Designing a minibinder for a CopG family transcriptional regulator

The binder covers a mixed surface on its target, a CopG family transcriptional regulator from Actinomycetota. A helix near the target's C terminus offers leucines and alanines flanked by arginines. Another presents a tryptophan among charged side chains, and nearby loops expose backbone groups for hydrogen bonding.

Target sequence: MEKLEAHSGRTGQSKARVAERLIDEGLQIEEFPGIVFRSGPAGRRAGVAGGPDVWEIVRDLKGSAQEGAPDPIDAVCSVSGLDRSKVELAASYYAACPEDVDERIRTNEEAAVRLRRALGVAPAG

Starting binder, 66 residues: MEISKDVPKKPLKEFIELSKLLKEKGLEEIYKNFEEGFNEYVKNRIDWLDVLLDLEKDLDDYKKNQ

Here is the predicted structure of the unmutated complex.
């Protein structure tokens, strides 16, 4: 209880919301050993221990598949230097939890579009 | 260097592209802040989204003060 009250105070969330989130994250970590959860000003996100955030790996996987790579996981490993197991872990997490990952990908793409526009690059379409 | 390993393709491409645009516009101080953010992202696994949002804030502040 004392630790839960401290988390509630730091986040501004109720104790019930913090407990629900931590239980969900704990279950995710048990199902996907090697997944971690990272906090920042833009919110909380899943990452691979010793590696990038899940959304970053998934975005690269989608890009490689869209470019027609016969093995998108291998393509990502070759470019990034990531171990295949880390890329597979991110893909497995994404298959189970697609909505939060897709939202992060979209938010990043939108920010990049706004920045290009602010610096005078015409949008594609 | 080991820091250049495990850097996803798209954040690196975005850093290079946006850095070029900033330099072309003569926005050297904003570029230096963005470069520092990229270095922190690579070294400390901070959120790439936060680096982009910080750049956007710097550009917005610049435009308001023109």
């Amino acid at each position: 209880m004392e630790k839960l009250e401290a988390h509630s105070g730091r986040t501004g969330q109720s104790k019930a919301r913090v407990a629900e989130r931590l239980i969900d994250e704990g279950l995710q970590i048990e199902e996907f050993p090697g997944i971690v959860f990272r906090s920042g000003p833009a919110g909380r996100r899943a990452g691979v221990a010793g590696g990038p955030d899940v959304w970053e790996i998934v975005r690269d996987l989608k890009g490689s598949a869209q470019e027609g790579a016969p093995d998108p996981i291998d393509a990502v490993c070759s470019v990034s230097g990531l171990d295949r197991s880390k890329v597979e872990l991110a893909a497995s997490y994404y298959a189970a939890c697609p909505e939060d990952v897709d939202e992060r990908i979209r938010t990043n793409e939108e920010a990049a579009v706004r920045l290009r526009r602010a610096l005078g690059v015409a949008p594609a379409g | 260097m080991e820091i250049s390993k495990d850097v996803p393709k798209k954040p690196l491409k975005e850093f290079i592209e946006l850095s070029k645009l900033l330099k072309e516009k003569g926005l050297e101080e904003i570029y230096k802040n963005f470069e520092e953010g990229f270095n922190e992202y690579v070294k400390n696994r901070i959120d790439w989204l936060d680096v982009l949002l910080d750049l956007e804030k710097d550009l917005d502040d610049y435009k308001k003060n023109q």

All structures and binding effects described here are computed, not measured.

At the start, the binder's first and third helices lie against target Leu115 and Leu119. Its N-terminal loop runs past target Ser80, and the loop before its third helix meets target Arg45 and Gly51. Each round is compared with the baseline, the best design so far.

1. D6G and I46A, both in loops, together score above the starting design. Binder Gly6 keeps the backbone hydrogen bond that Asp6 makes with target Ser80, but gives up contact with target Leu82. Ala46, like Ile46, only grazes target Arg45. Glycine may let the backbone pairing settle more easily, though neither change is tested alone. Both enter the baseline.

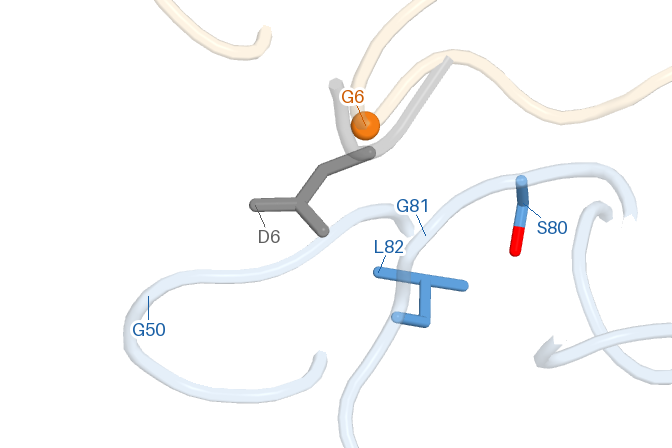
D6G near target Ser80, Gly81 and Leu82, with the old side chain gray, the new one orange and target residues blue. Only one of the repeated predictions is pictured each time, with dashes for its possible hydrogen bonds; the text counts only contacts that most of the models share.

2. Y41N, in the second helix, is predicted to strengthen binding. Binder Tyr41 both rests against target Glu56 and hydrogen bonds to it, whereas Asn41 keeps just the bond. Binder Pro11 now contacts that glutamate and binder Glu14 bonds to target Asn108, although binder Arg45 nears the like-charged target Arg38. The smaller side chain may let the first helix seat more closely. Y41N is carried forward.

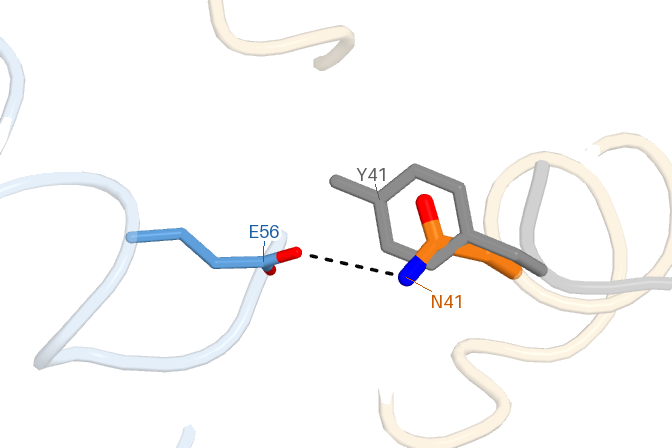
Y41N beside target Glu56.

3. With P11I and K25Q, both in the first helix, the design ranks better. Binder Ile11 takes over proline's contact with target Glu56. Gln25 lies against target Leu119 as lysine does, and its amide adds a hydrogen bond to that residue's backbone. The backbones of binder Val7 and Lys9 gain bonds to target Ser80, while binder Glu17 loses its packing against target Arg116. Either change could be responsible, and both join the baseline.

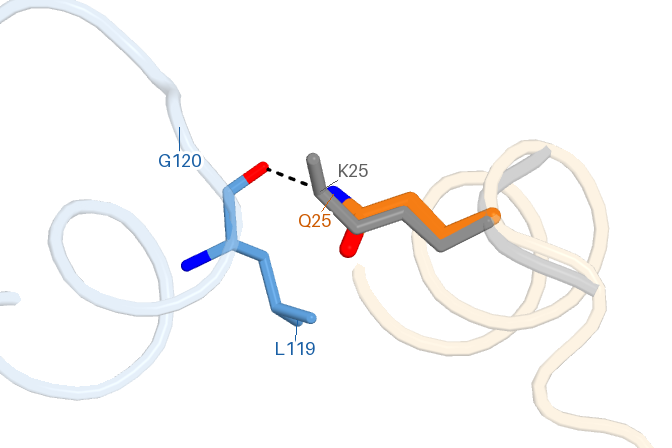
K25Q beside target Leu119 and Gly120.

4. S4N and A46R score about level with the baseline. Before and after, these loop positions only brush target Ser80 and Arg45, respectively. Binder Glu17 loses its salt bridge to target Arg116 at no evident cost. Neither change is kept.

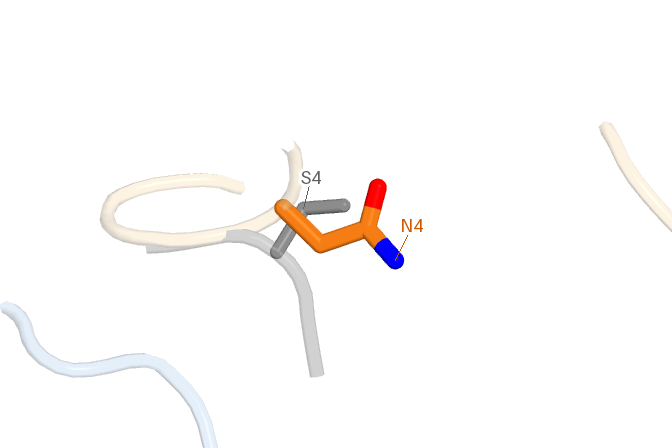
S4N, with no target residue near enough to draw.

5. L53E, in the third helix, leaves the ranking essentially unchanged. Binder Leu53 has only marginal contact with target Ala42 and Arg114, and Glu53 finds no lasting partner, even with that arginine nearby. The position seems peripheral, and leucine stays.

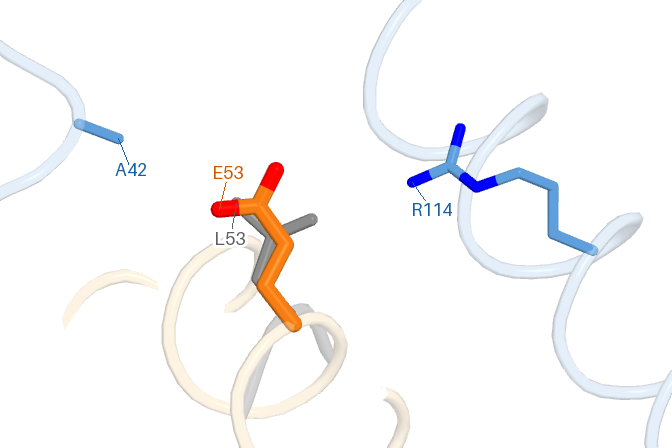
L53E near target Ala42 and Arg114.

6. R45E is predicted neither to improve nor to impair binding. Binder Arg45 touches target Arg38, Gly51 and Pro52 and hydrogen bonds to target Arg45 and Gly51. Glu45 holds none of these contacts, but binder Asn44 gains a bond to the backbone of target Gly50, and binder Asp47 one to target Trp55. These gains, with relief of the repulsion from Arg38, may offset the loss. The baseline stands.

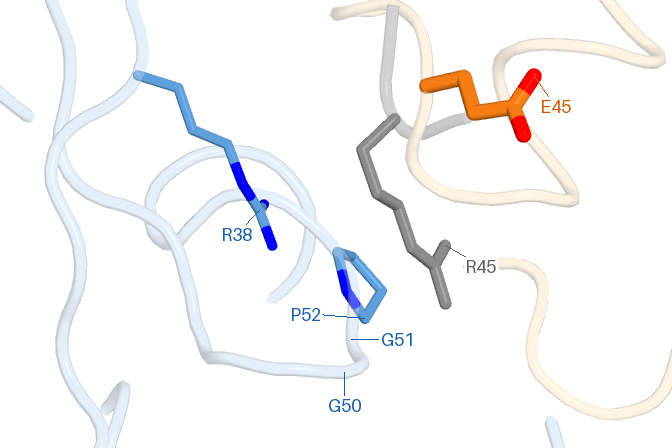
R45E among target Arg38, Gly50, Gly51 and Pro52.

7. D47E and L55F rank about the same as the baseline. Binder Glu47 retains aspartate's salt bridge to target Arg104 and reaches target Trp55 with a hydrogen bond, but remains near the negative target Asp53. In the third helix, Phe55 extends leucine's contact with target Leu115 to Leu119. The added contacts bring no predicted benefit, and the pair is dropped.

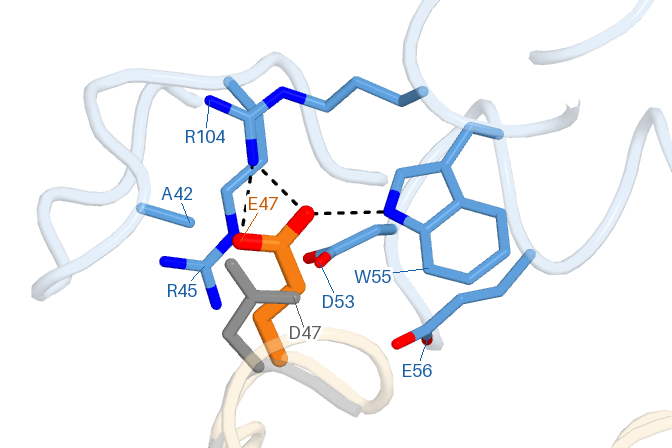
D47E with target Arg45, Asp53, Trp55 and Arg104.

8. L18F and D50E make no clear difference to predicted binding. Binder Leu18 touches target Leu115, while Phe18 also covers Ala112, Arg116 and Leu119. However, binder Leu22 and Gln25 stop packing against Leu119, so the ring may simply displace its neighbours. Binder Glu50 keeps aspartate's contact with target Pro41 but loses both packing and a hydrogen bond at Ala42. Neither change is retained.

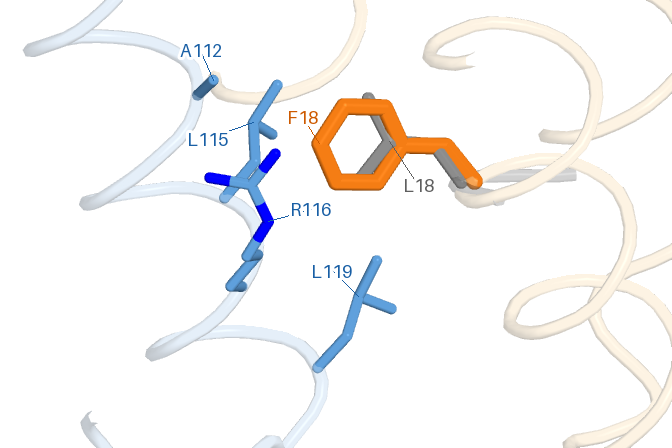
L18F facing target Ala112, Leu115, Arg116 and Leu119.

9. Q25K and E29G score on a par with the baseline. The restored binder Lys25 touches target Leu119 without bonding to its backbone, and position 29, in the second helix, has no stable target contact in either form. This hints that P11I matters more than K25Q in round 3, though E29G clouds the comparison. The baseline keeps Gln25 and Glu29.

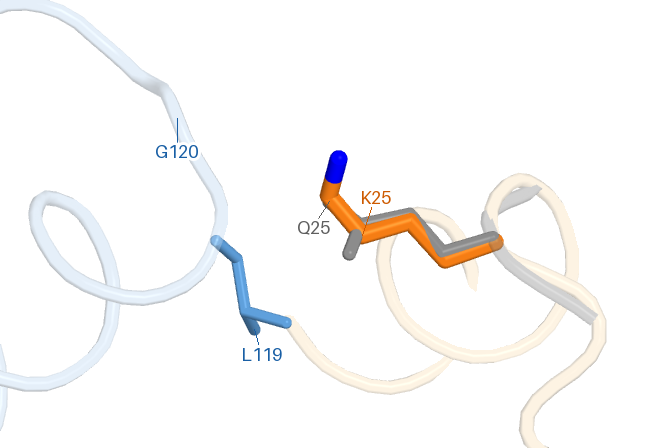
Q25K next to target Leu119 and Gly120.

10. E14M and D50N are predicted to destabilize the complex greatly. The variant cannot be placed reliably on the target, so only the old contacts offer clues. Methionine cannot replace the salt bridge from binder Glu14 to target Arg59, and asparagine removes the charge of binder Asp50, which bonds to the backbone of target Ala42. Round 8 loses that bond harmlessly, making the salt bridge the likelier cause, but the changes are not separated. Both are discarded.

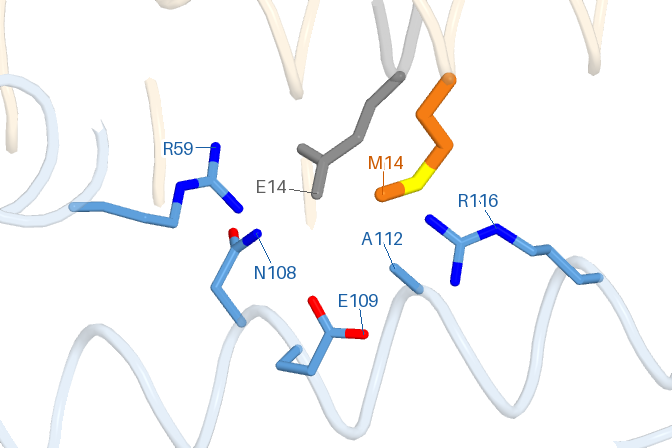
E14M, overlaid on the earlier design's pose, near target Arg59, Asn108 and Glu109.

11. D47E with L49I ranks level with the baseline. Binder Glu47 again reaches target Trp55, and now forms salt bridges with both target Arg45 and Arg104. Binder Ile49 keeps leucine's contact with target Thr107 and trades Ala42 for Trp55, Arg104 and Asn108. Binder Asp50 also lets go of Ala42, so gains and losses may cancel. The pair is set aside.

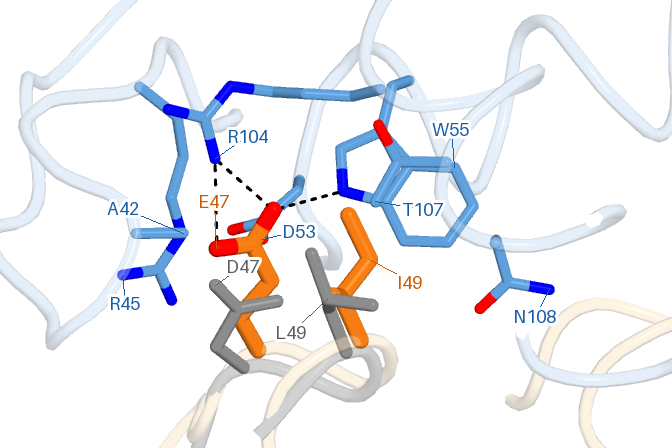
D47E and L49I among target Arg45, Trp55, Arg104, Thr107 and Asn108.

12. K9E and L18K, in the first helix, score far below the baseline, and no trustworthy bound arrangement emerges. Binder Lys9 forms a salt bridge with target Glu67, which glutamate would be expected to repel. Lysine at position 18 would put a charge against the nonpolar target Leu115, where leucine sits comfortably. Either or both could explain the drop, and neither is kept.

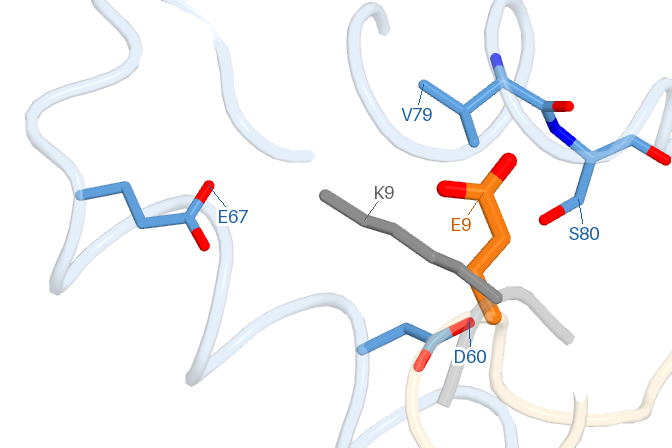
K9E, overlaid on the earlier design's pose, near target Asp60, Glu67, Val79 and Ser80.

13. K9T and L52M leave predicted binding about the same. Binder Thr9 loses the links to target Glu67 and Ser80, but still touches Val79 and bonds through its backbone to Asp60. Binder Met52 stays on target Leu115 while shifting from Ala111 to Ala112. The salt bridge thus looks dispensable, so round 12 more probably reflects charge reversal, Lys18 or both. The baseline is unchanged.

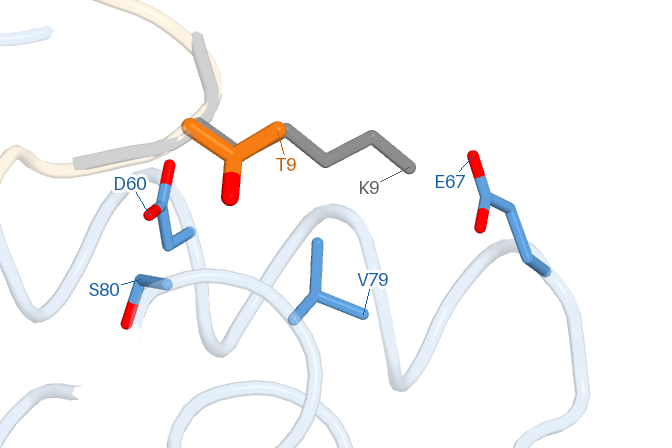
K9T with target Asp60, Glu67, Val79 and Ser80.

14. K63H ranks neither better nor worse. Late in the third helix, binder Lys63 hydrogen bonds to the backbone of target Ala118, which the shorter histidine scarcely reaches. This outlying bond probably contributes little. Lysine stays.

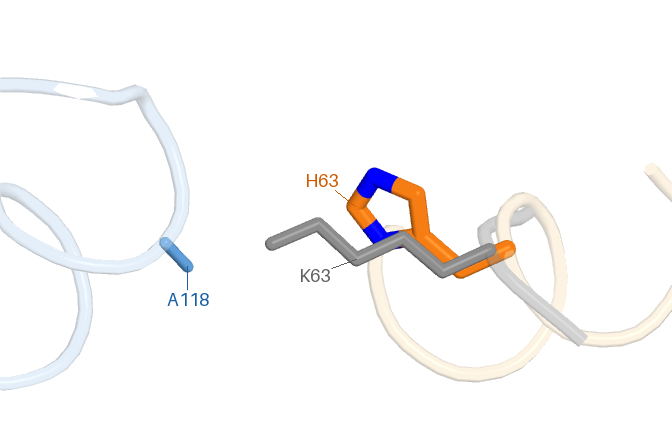
K63H beside target Ala118.

15. Q25E and W48H together score much like the baseline. Binder Glu25 loses glutamine's hold on target Leu119, while binder His48 lies against target Trp55 as tryptophan does, suggesting that a smaller ring suffices. Nearby, binder Asp47 gains contacts with target Gly40 and Pro41 as some with Ala42 are lost. Neither change is adopted.

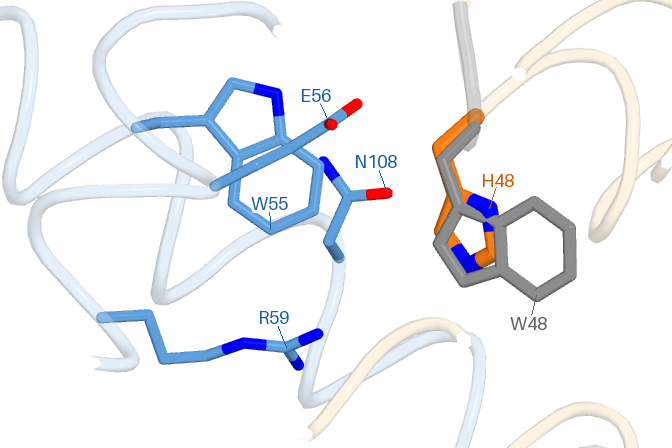
W48H near target Trp55, Glu56, Arg59 and Asn108.

16. I3T has no appreciable effect on the ranking. Neither isoleucine nor threonine steadily engages the target from this spot in the binder's N-terminal loop, which fits the result. Isoleucine remains.

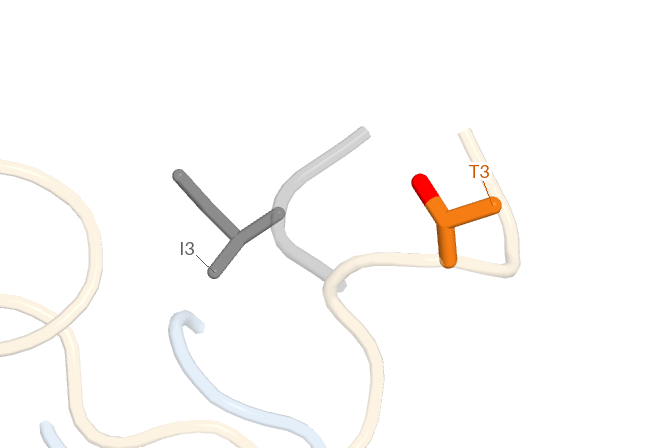
I3T, with the old binder overlaid on the new pose and no target residue near enough to draw.

17. E17Q is predicted to leave the complex about as stable. The salt bridge from binder Glu17 to target Arg116 becomes a simple packing contact. As in round 4, that charge pair appears optional. The change is not kept.

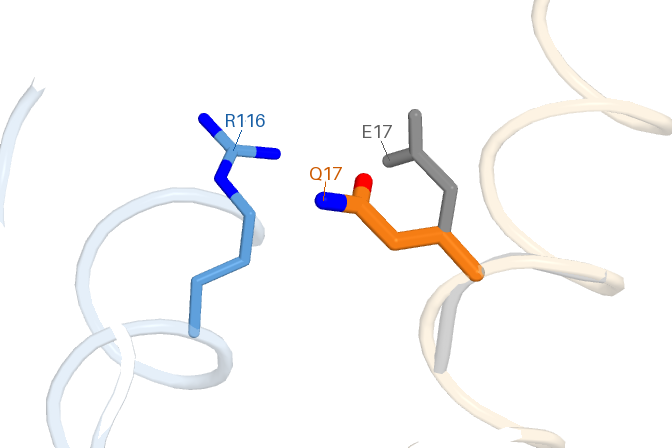
E17Q beside target Arg116.

18. A46S scores about even with the baseline. Serine skims target Arg45 just as alanine, isoleucine and arginine do, so no side chain tried at this binder position engages the target closely. Alanine stays.

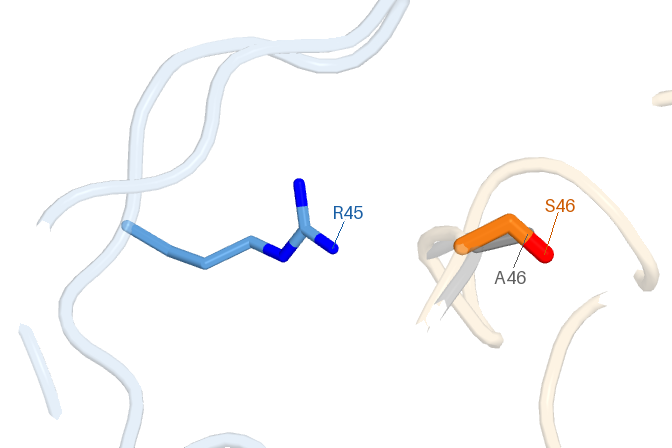
A46S beside target Arg45.

The best design is the one from round 3, which carries D6G, P11I, K25Q, Y41N and I46A. It ranks far better than the start, and its interface is modelled with confidence.

Final binder: MEISKGVPKKILKEFIELSKLLKEQGLEEIYKNFEEGFNENVKNRADWLDVLLDLEKDLDDYKKNQ

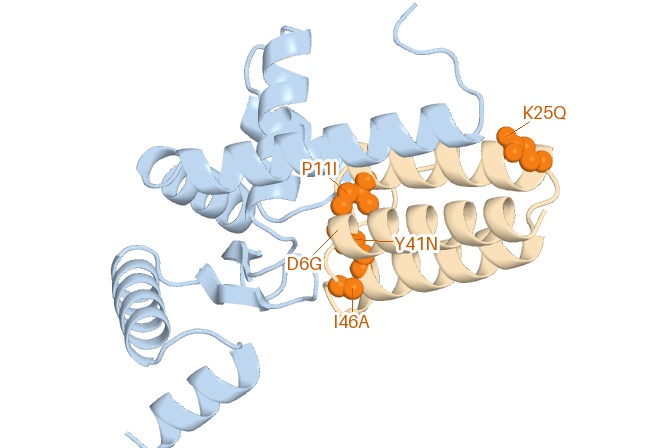
The final complex, with the target pale blue, the binder pale orange and side chains that differ from the start as orange spheres.

The predictions favor a binder that covers target Leu115 and Leu119 with nonpolar side chains, here leucines at binder positions 18, 21, 22, 52, 55 and 59. Larger nonpolar residues at 18 or 55 are tolerated without evident gain. Around this patch, the favored binder has Glu14 facing target Arg59, an acid at 47 facing target Arg104, a ring at 48 against target Trp55, and an acid at 50 beside target Pro41.

The clearest single preference is asparagine over tyrosine at binder position 41, bonding to target Glu56. Binder Gly6 with Ala46, and Ile11 with Gln25, are favored as pairs. The combinations to avoid are E14M with D50N, which removes acids from the interface, and K9E with L18K, which sets like charges together and puts a charge on the nonpolar patch.